# Side-chain swaps in a nanobody against sulfurtransferase

The target, sulfurtransferase: MVLPRFLLLPSARWAILGSAEAALWGLKSIKGSCHNFCTAICKDVTYMELKKLLNSKKIMLIDVRETWEILEYGKIPGSVNIPLDEVGEALQMNPKDFKEKYNEVKPSKSDSLVFSCLAGVRSKKALDTALSLGFNSAQNYAGGWKEWATYEFSEKKQGH

The starting nanobody, numbered sequentially along its chain: EVQLLESGGGEVQPGGSLRLSCAASGFTIGSALMSWYRQAPGKQREWVSVILRSGSTVYAESVKGRFTISRDNAKNTLYLQMSSLRAEDTAVYYCARYGYRGGGEPDVSWGQGTLVTVKP

Predicted structure:
């Protein structure tokens, strides 16, 4: 399967397919499997929606990649890195310990959380964990770091 | 098959120095993100240092200024030069290779470890 190589060529395949919204329509067909969760918590967040949400400061973006992935590849600006293995404990720890460990205010269960990782698999697991703990406004950025980096590179070229 | 073989551990006096080696096989060390970890008795394994594929290095605060990570691509070997050793540096030191397996799943390969003991 050439999908990994296709995703690693940031401008060529996406440019051929047109806009980011056209690519994300394919992802919406996968979301059809969320029949019992037809609420905002089942909806994947698109790249454009994520940018708006980050600018509004109404969400906490949690990147569940390993810390080494952040160091090697970079991060989405404004994200908090909480590796997947730590998410369950992090969301249950007291606010003082959370602030000390992650340097951010612990989210309440009513807050909007968005999870991301490399390509959406780990962040979906983190979303399921958060939902099980009562964070019912949680969402998943299925495109992950791969999609974010691709679009951010393309926007810089277009800005010239 | 990926294999990581640590060596160079031993006993040392406080303030002393040791150089750990990690001989790699089954991949080219310069194409991988490589790290050292350590595990003291009764504690969780903790990260010590990483060398990025670019050659840039990052260190845990507890070892910054005392430890140096490096690699020799011709020998396919990762190093950890340790100096100004303290009792709290006593641990089993592990070499680690980061990467992905199919589907984008993170994959970490570990060596068997080498024991460093800093005498009280």
């Amino acid at each position: 399967m050439v999908l990994p190589r296709f995703l690693l060529l940031p401008s060529a395949r996406w440019a051929i397919l047109g806009s980011a919204e056209a690519a994300l329509w394919g992802l919406k067909s996968i979301k059809g499997s969320c029949h019992n969760f037809c609420t905002a918590i089942c909806k994947d967040v698109t790249y454009m929606e994520l940018k708006k949400l980050l600018n509004s400061k109404k969400i906490m973006l949690i990147d569940v990649r390993e810390t080494w992935e952040i160091l090697e590849y970079g991060k989405i600006p404004g994200s908090v890195n909480i590796p997947l293995d730590e998410v369950g404990e992090a969301l249950q720890m007291n606010p003082k310990d959370f602030k000390e460990k992650y340097n951010e205010v612990k989210p309440s269960k009513s807050d909007s959380l968005v999870f991301s990782c490399l390509a959406g698999v780990r962040s979906k697991k983190a979303l399921d964990t958060a939902l099980s703990l009562g964070f019912n406004s949680a969402q998943n950025y299925a495109g992950g770091w791969k999609e974010w980096a691709t679009y951010e590179f393309s926007e810089k070229k277009q800005g010239h | 098959e990926v294999q990581l073989l640590e060596s160079g551990g031993g006993e040392v006096q406080p303030g002393g120095s040791l150089r750990l080696s990690c001989a790699a096989s089954g991949f080219t060390i310069g194409s991988a993100l490589m790290s050292w970890y350590r595990q003291a008795p009764g504690k969780q394994r903790e990260w010590v240092s990483v060398i990025l594929r670019s050659g840039s290095t990052v260190y845990a605060e507890s070892v910054k200024g005392r430890f140096t990570i490096s690699r020799d691509n011709a020998k396919n070997t990762l190093y950890l030069q340790m100096s100004s050793l303290r009792a709290e540096d006593t641990a089993v030191y592990y070499c680690a290779r980061y990467g992905y397996r199919g589907g984008g799943e993170p994959d970490v390969s570990w060596g068997q470890g080498t024991l460093v003991t800093v005498k009280p």

All structures here are computer models of the two proteins together, and every binding outcome is predicted from them rather than measured.

## CDR2 and CDR3 along the target helix

Trial 1 puts R53N/G104M into the starting design, and predicted binding moves downward. The binder's R53, in CDR2, forms a salt bridge with target E72 and a hydrogen bond to target Y73, while G104, in CDR3, only grazes target L118 and R122. The variant cannot be placed reliably on the target. Losing the positive charge may matter, but the two swaps cannot be judged separately, and the start remains the working design.

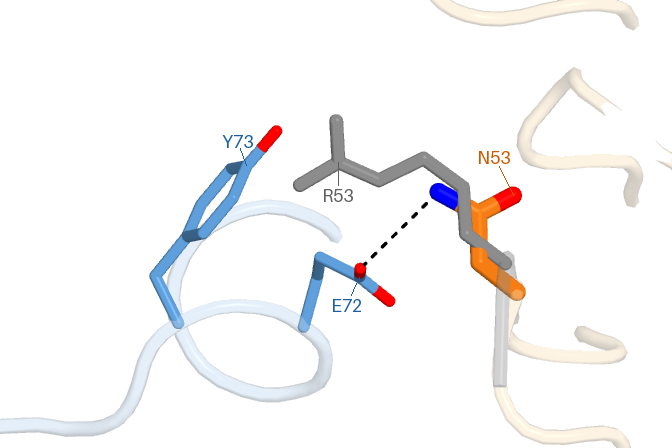
R53N beside target E72 and Y73, with the old side chain in gray, the new one in orange and target residues in blue. Dashes in these pictures mark polar contacts in a single prediction; some don't hold up in repeat predictions, and the text doesn't count them.

In trial 2, Y100F seems unfavorable to modelled binding. This CDR3 tyrosine lies against target W68, E69 and L118 and forms a hydrogen bond with E69. Phenylalanine keeps the ring but lacks the hydroxyl, and it yields no dependable model of the complex, which suggests that the polar tip matters.

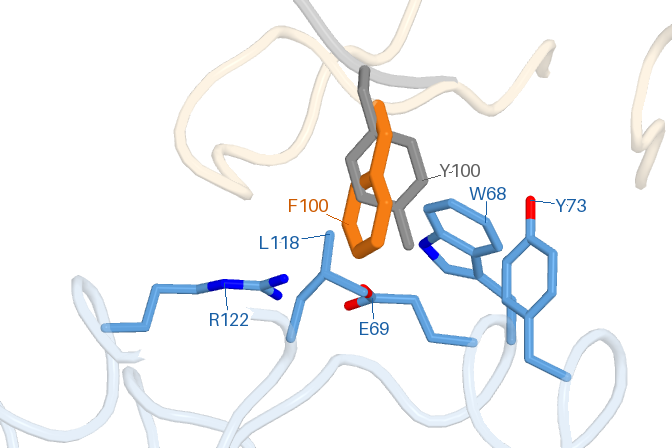
Y100F laid onto the earlier pose, among target W68, E69, Y73, L118 and R122.

Engineered into the working design in trial 3, R53I is predicted to loosen binding. Short, branched and nonpolar, isoleucine can supply neither the salt bridge to target E72 nor the side-chain hydrogen bond to target Y73. Its own contacts are uncertain, but this time the loss traces to position 53 alone.

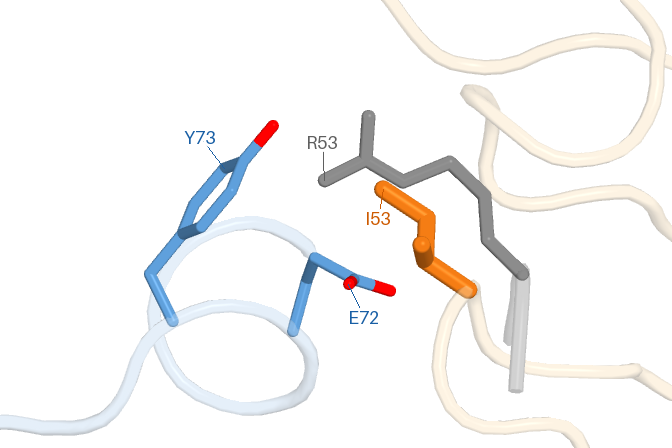
R53I next to target E72 and Y73.

In trial 4, L52H within CDR2 disfavors computed binding. The binder's L52 rests on target L71, one leucine against another. The more polar histidine probably suits that hydrophobic spot less well, though the model settles on no clear arrangement for it.

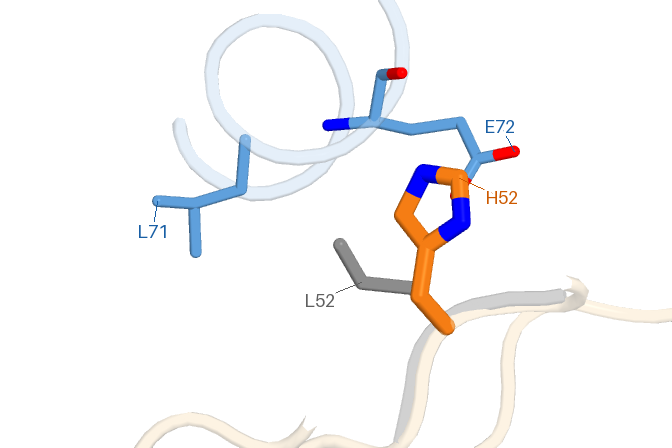
L52H superimposed on the earlier pose, near target L71 and E72.

## Along CDR3 and across to CDR1 and CDR2

The D107Y variant of trial 5 shows better predicted binding. Neither aspartate nor tyrosine at this CDR3 position keeps a steady contact with the target, so direct contacts do not explain the gain. The binder's pose, meaning its placement on the target, does shift, and the effect may be indirect. D107Y joins the working design.

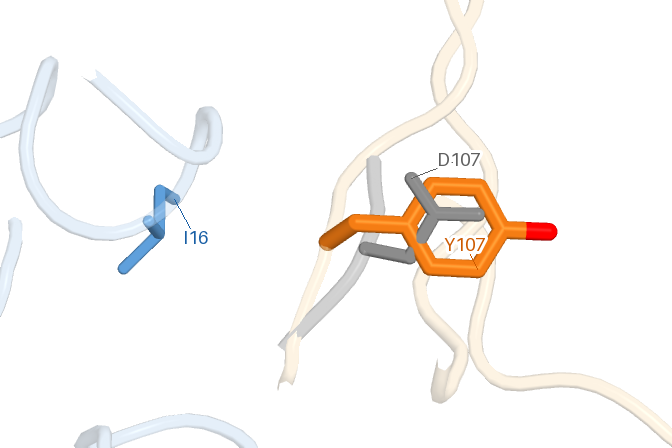
D107Y with target I16, the old binder laid onto the new pose.

Trial 6 tests L33K, and predicted binding heads sharply downward. In the working design, L33 of CDR1 sits against the indole ring of target W68, whereas the lysine variant has no trustworthy pose. A likely reason is the cost of burying a charge against that ring, even with target glutamates on the same helix.

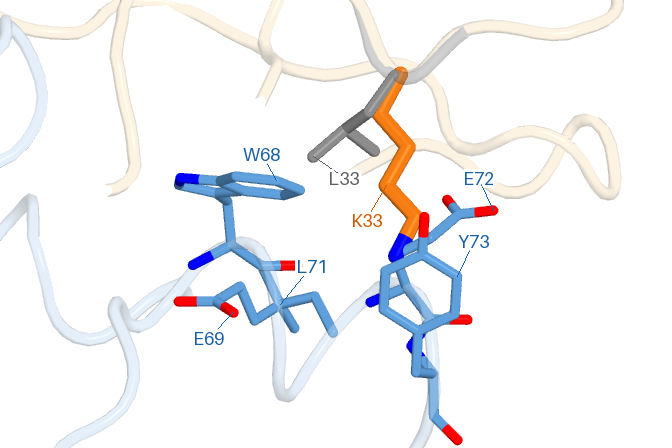
L33K laid onto the earlier pose, facing target W68, E69, L71, E72 and Y73.

In trial 7, R53Y/Y100S appears highly unfavorable to modelled binding. The binder's R53 now holds target E72 through a salt bridge and a backbone hydrogen bond, and its Y100 touches target W68, E69, Y73 and L118. The pair removes the charge from one site and the ring from the other, leaving no convincing complex. Either loss could contribute.

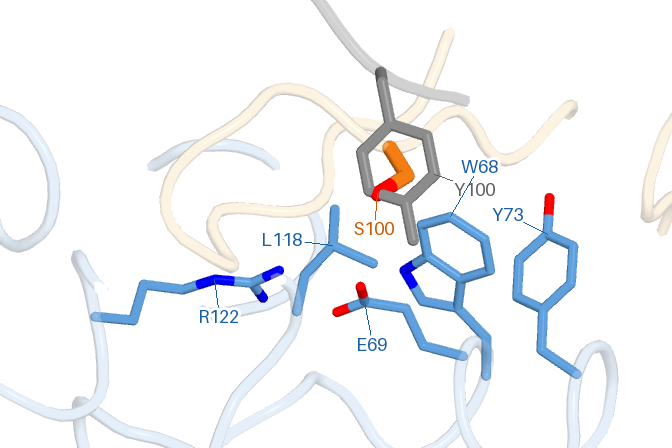
Y100S overlaid on the earlier pose, with target W68, E69, Y73, L118 and R122.

Built into the working design in trial 8, G99S/G104D is predicted to tighten binding greatly. The binder's S99 only brushes target W68, as the glycine did. Its D104, in a shifted pose, lies against target L118 and makes a backbone hydrogen bond with target R122, two residues that G104 scarcely reached.

An acidic side chain plausibly suits the neighborhood of an arginine, and replacing two glycines may also make CDR3 less floppy. The new contacts are at position 104, but neither swap is tested alone, so the credit belongs to the pair. Both are carried forward.

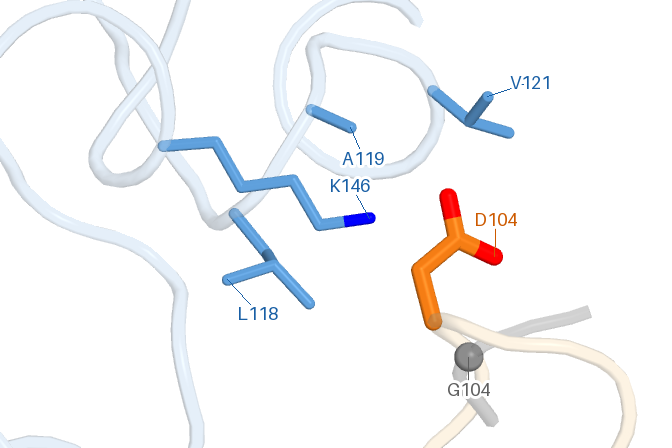
G104D among target L118, A119, V121 and K146.

## The center of the interface and its rim

In trial 9, Y100L within CDR3 strongly disfavors predicted binding. The tyrosine spans target W68, E69 and L118, while the leucine variant cannot be positioned with confidence. Leucine offers neither a flat ring nor a hydroxyl for target E69, so hydrophobic bulk alone seems insufficient here.

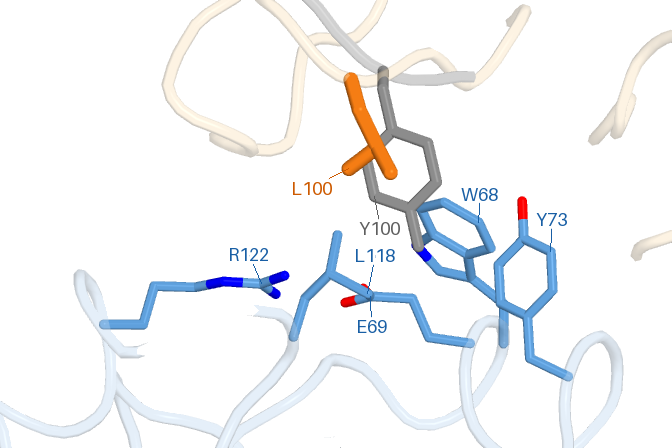
Y100L surrounded by target W68, E69, Y73, L118 and R122.

The V58G variant of trial 10 shows poorer computed binding. The CDR2 valine touches target L7, and glycine keeps no lasting contact. The pose also moves, and the binder's R53 loses its backbone hydrogen bond with target E72. The valine may therefore help seat the rest of CDR2.

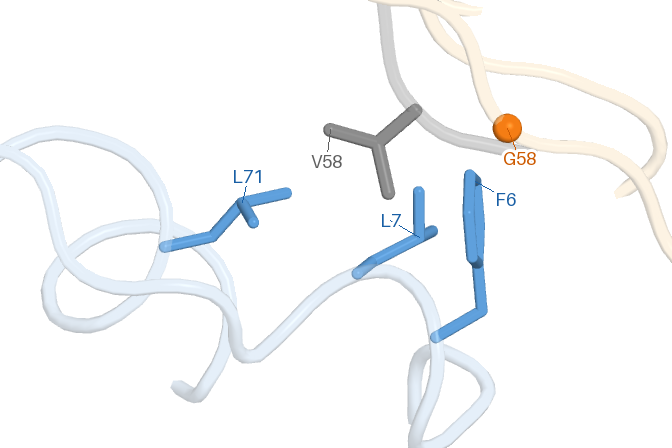
V58G with target F6, L7 and L71.

Trial 11 combines R53I/Y98G, and the predicted direction is steeply downward. The swaps remove the salt bridge to target E72 and the CDR3 ring that leans on target W68, and no reliable pose emerges. R53I was already harmful alone in an earlier design. The larger drop hints that Y98 also matters, without isolating it.

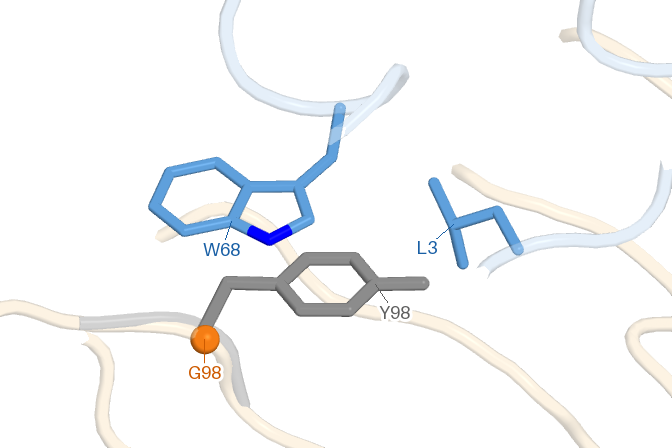
Y98G laid onto the earlier pose, beside target L3 and W68.

In trial 12, G103F seems inconsequential for modelled binding. The CDR3 glycine lightly touches target L118 and K146, and phenylalanine instead settles on target A119 as the pose adjusts. There appears to be room for a ring, but a new contact need not bring a net gain. The working design keeps G103.

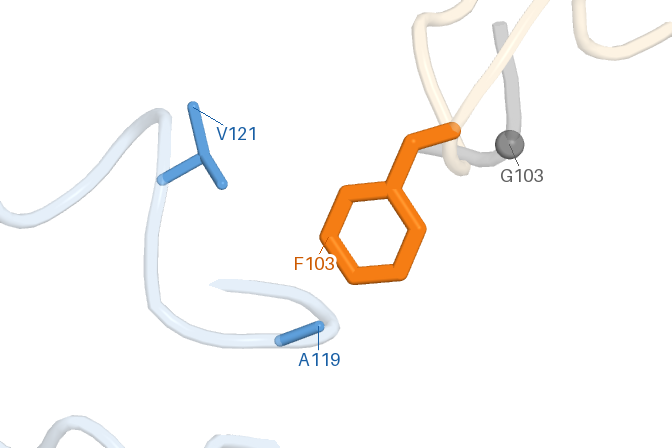
G103F near target A119 and V121, the old binder laid onto the new pose.

## Around target W68 and E72, and the adjoining CDR1

Introduced in trial 13, L33V/P106Q is expected to loosen binding considerably. The binder's V33 meets target W68 and E72 just as L33 does. In CDR3, P106 lies against target E66, W68 and R122, but glutamine retains only E66 in an altered pose. Proline's rigid ring may both fill this space and shape the loop, although this trial alone cannot assign the loss.

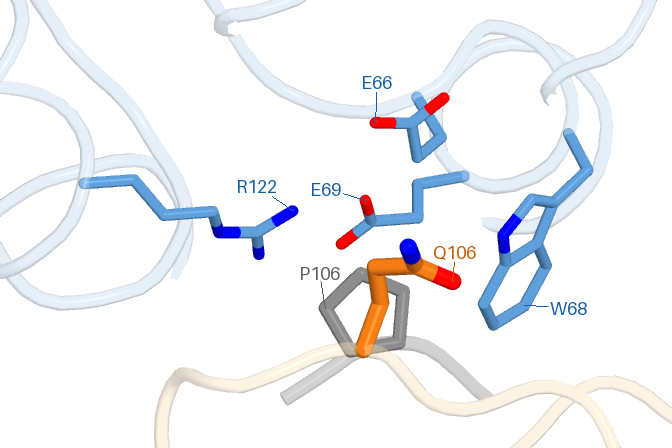
P106Q with target E66, W68, E69 and R122.

In trial 14, R53W within CDR2 heavily disfavors predicted binding. Tryptophan has ample surface but no positive charge to pair with target E72, and the model finds no secure placement for the variant. As with asparagine, isoleucine and tyrosine at this position, the missing salt bridge is a plausible cause.

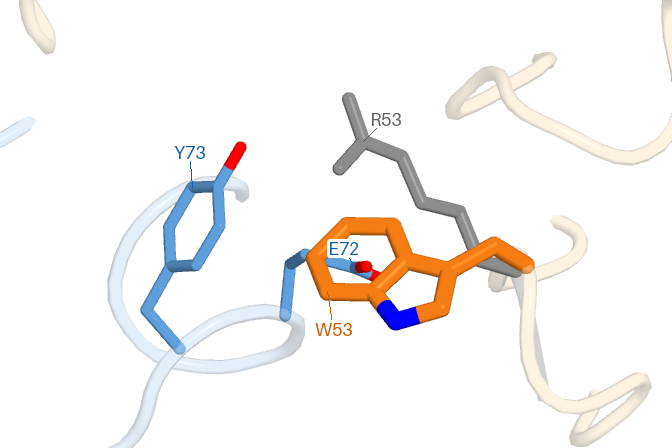
R53W superimposed on the earlier pose, beside target E72 and Y73.

The L33V variant of trial 15 shows better predicted binding. Valine keeps leucine's contacts with target W68 and E72. As the pose shifts, the binder's L52 gains a contact with target E72, and its framework residue W47 loses one with target L7. A smaller nonpolar side chain may let the target helix fit more snugly.

L33V enters the working design. Since trial 13 began from the same design, its loss now points to P106Q, alone or in combination with the valine.

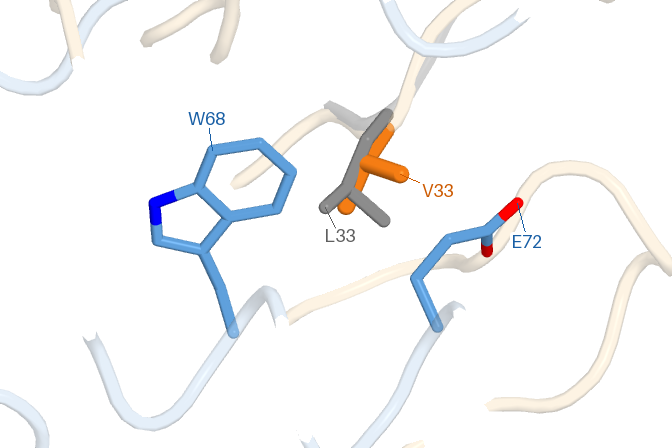
L33V against target W68 and E72, the old binder laid onto the new pose.

Trial 16 makes Y100T, and computed binding goes downward. Threonine still touches target W68 but gives up E69, Y73 and L118, along with the hydrogen bond to E69. The binder repositions and its D104 picks up target V121, apparently too little to make up for tyrosine's reach. Y100 stays.

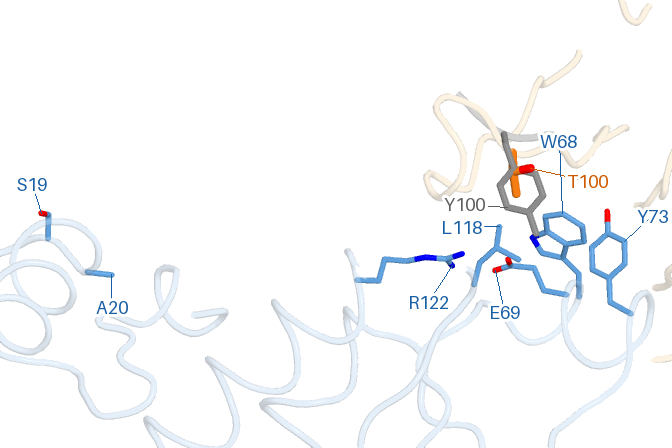
Y100T with target residues including W68, E69, Y73, L118 and R122.

In trial 17, S31Y appears to leave predicted binding about the same. Although the pose changes, neither side chain at this CDR1 position engages the target consistently, which fits a site outside the contact surface. The swap is not kept.

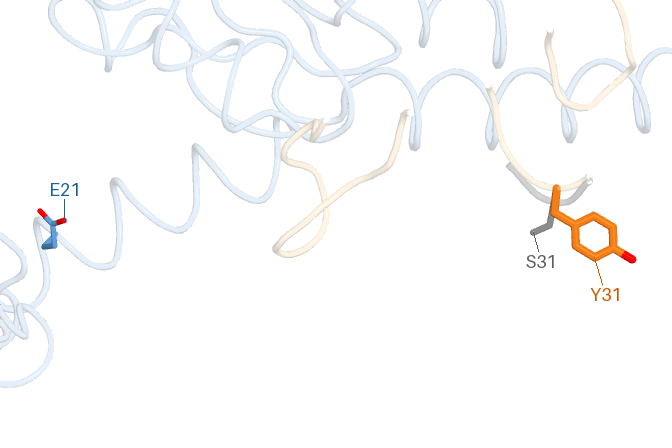
S31Y with target E21, the old binder laid onto the new pose.

## The whole interface

The best design of the series carries L33V/G99S/G104D/D107Y. It is predicted to bind far better than the start, and its interface is modelled with confidence.

Its sequence: EVQLLESGGGEVQPGGSLRLSCAASGFTIGSAVMSWYRQAPGKQREWVSVILRSGSTVYAESVKGRFTISRDNAKNTLYLQMSSLRAEDTAVYYCARYSYRGGDEPYVSWGQGTLVTVKP

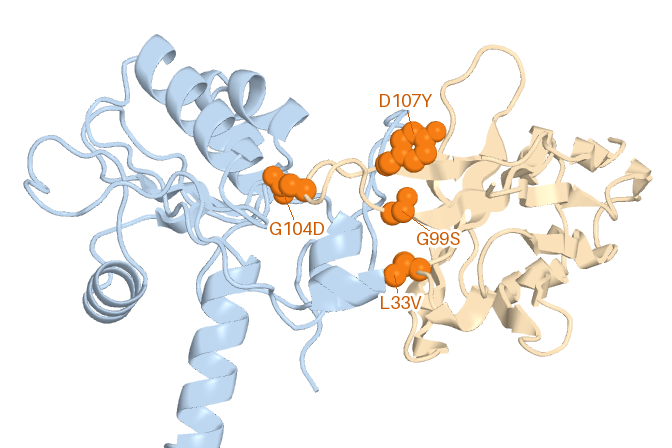
The final complex, with the target in pale blue, the binder in pale orange and side chains that differ from the start as orange spheres.

The predictions favor a binder that grips the target's helical stretch from W68 to Y73 with two particular side chains. Arginine at binder position 53 pairs with target E72, and tyrosine at 100 supplies a broad ring and a hydrogen bond to target E69. Around them, the models favor nonpolar packing: a compact valine at 33 against target W68 and E72, leucine at 52 and valine at 58 against target L71, and probably the ring of Y98 against target W68.

In the rest of CDR3, the predictions favor S99 together with D104, which meets target L118 and R122, and proline at 106 against target E66 and R122. Tyrosine is preferred to aspartate at 107 for reasons the contacts do not reveal, while positions 31 and 103 accept an aromatic ring without clear benefit. The changes to avoid, on these predictions, are removing the charge at 53, taking the hydroxyl or ring from 100, placing lysine at 33 or histidine at 52, stripping the side chain from 58 and, most likely, trading the proline at 106 for glutamine.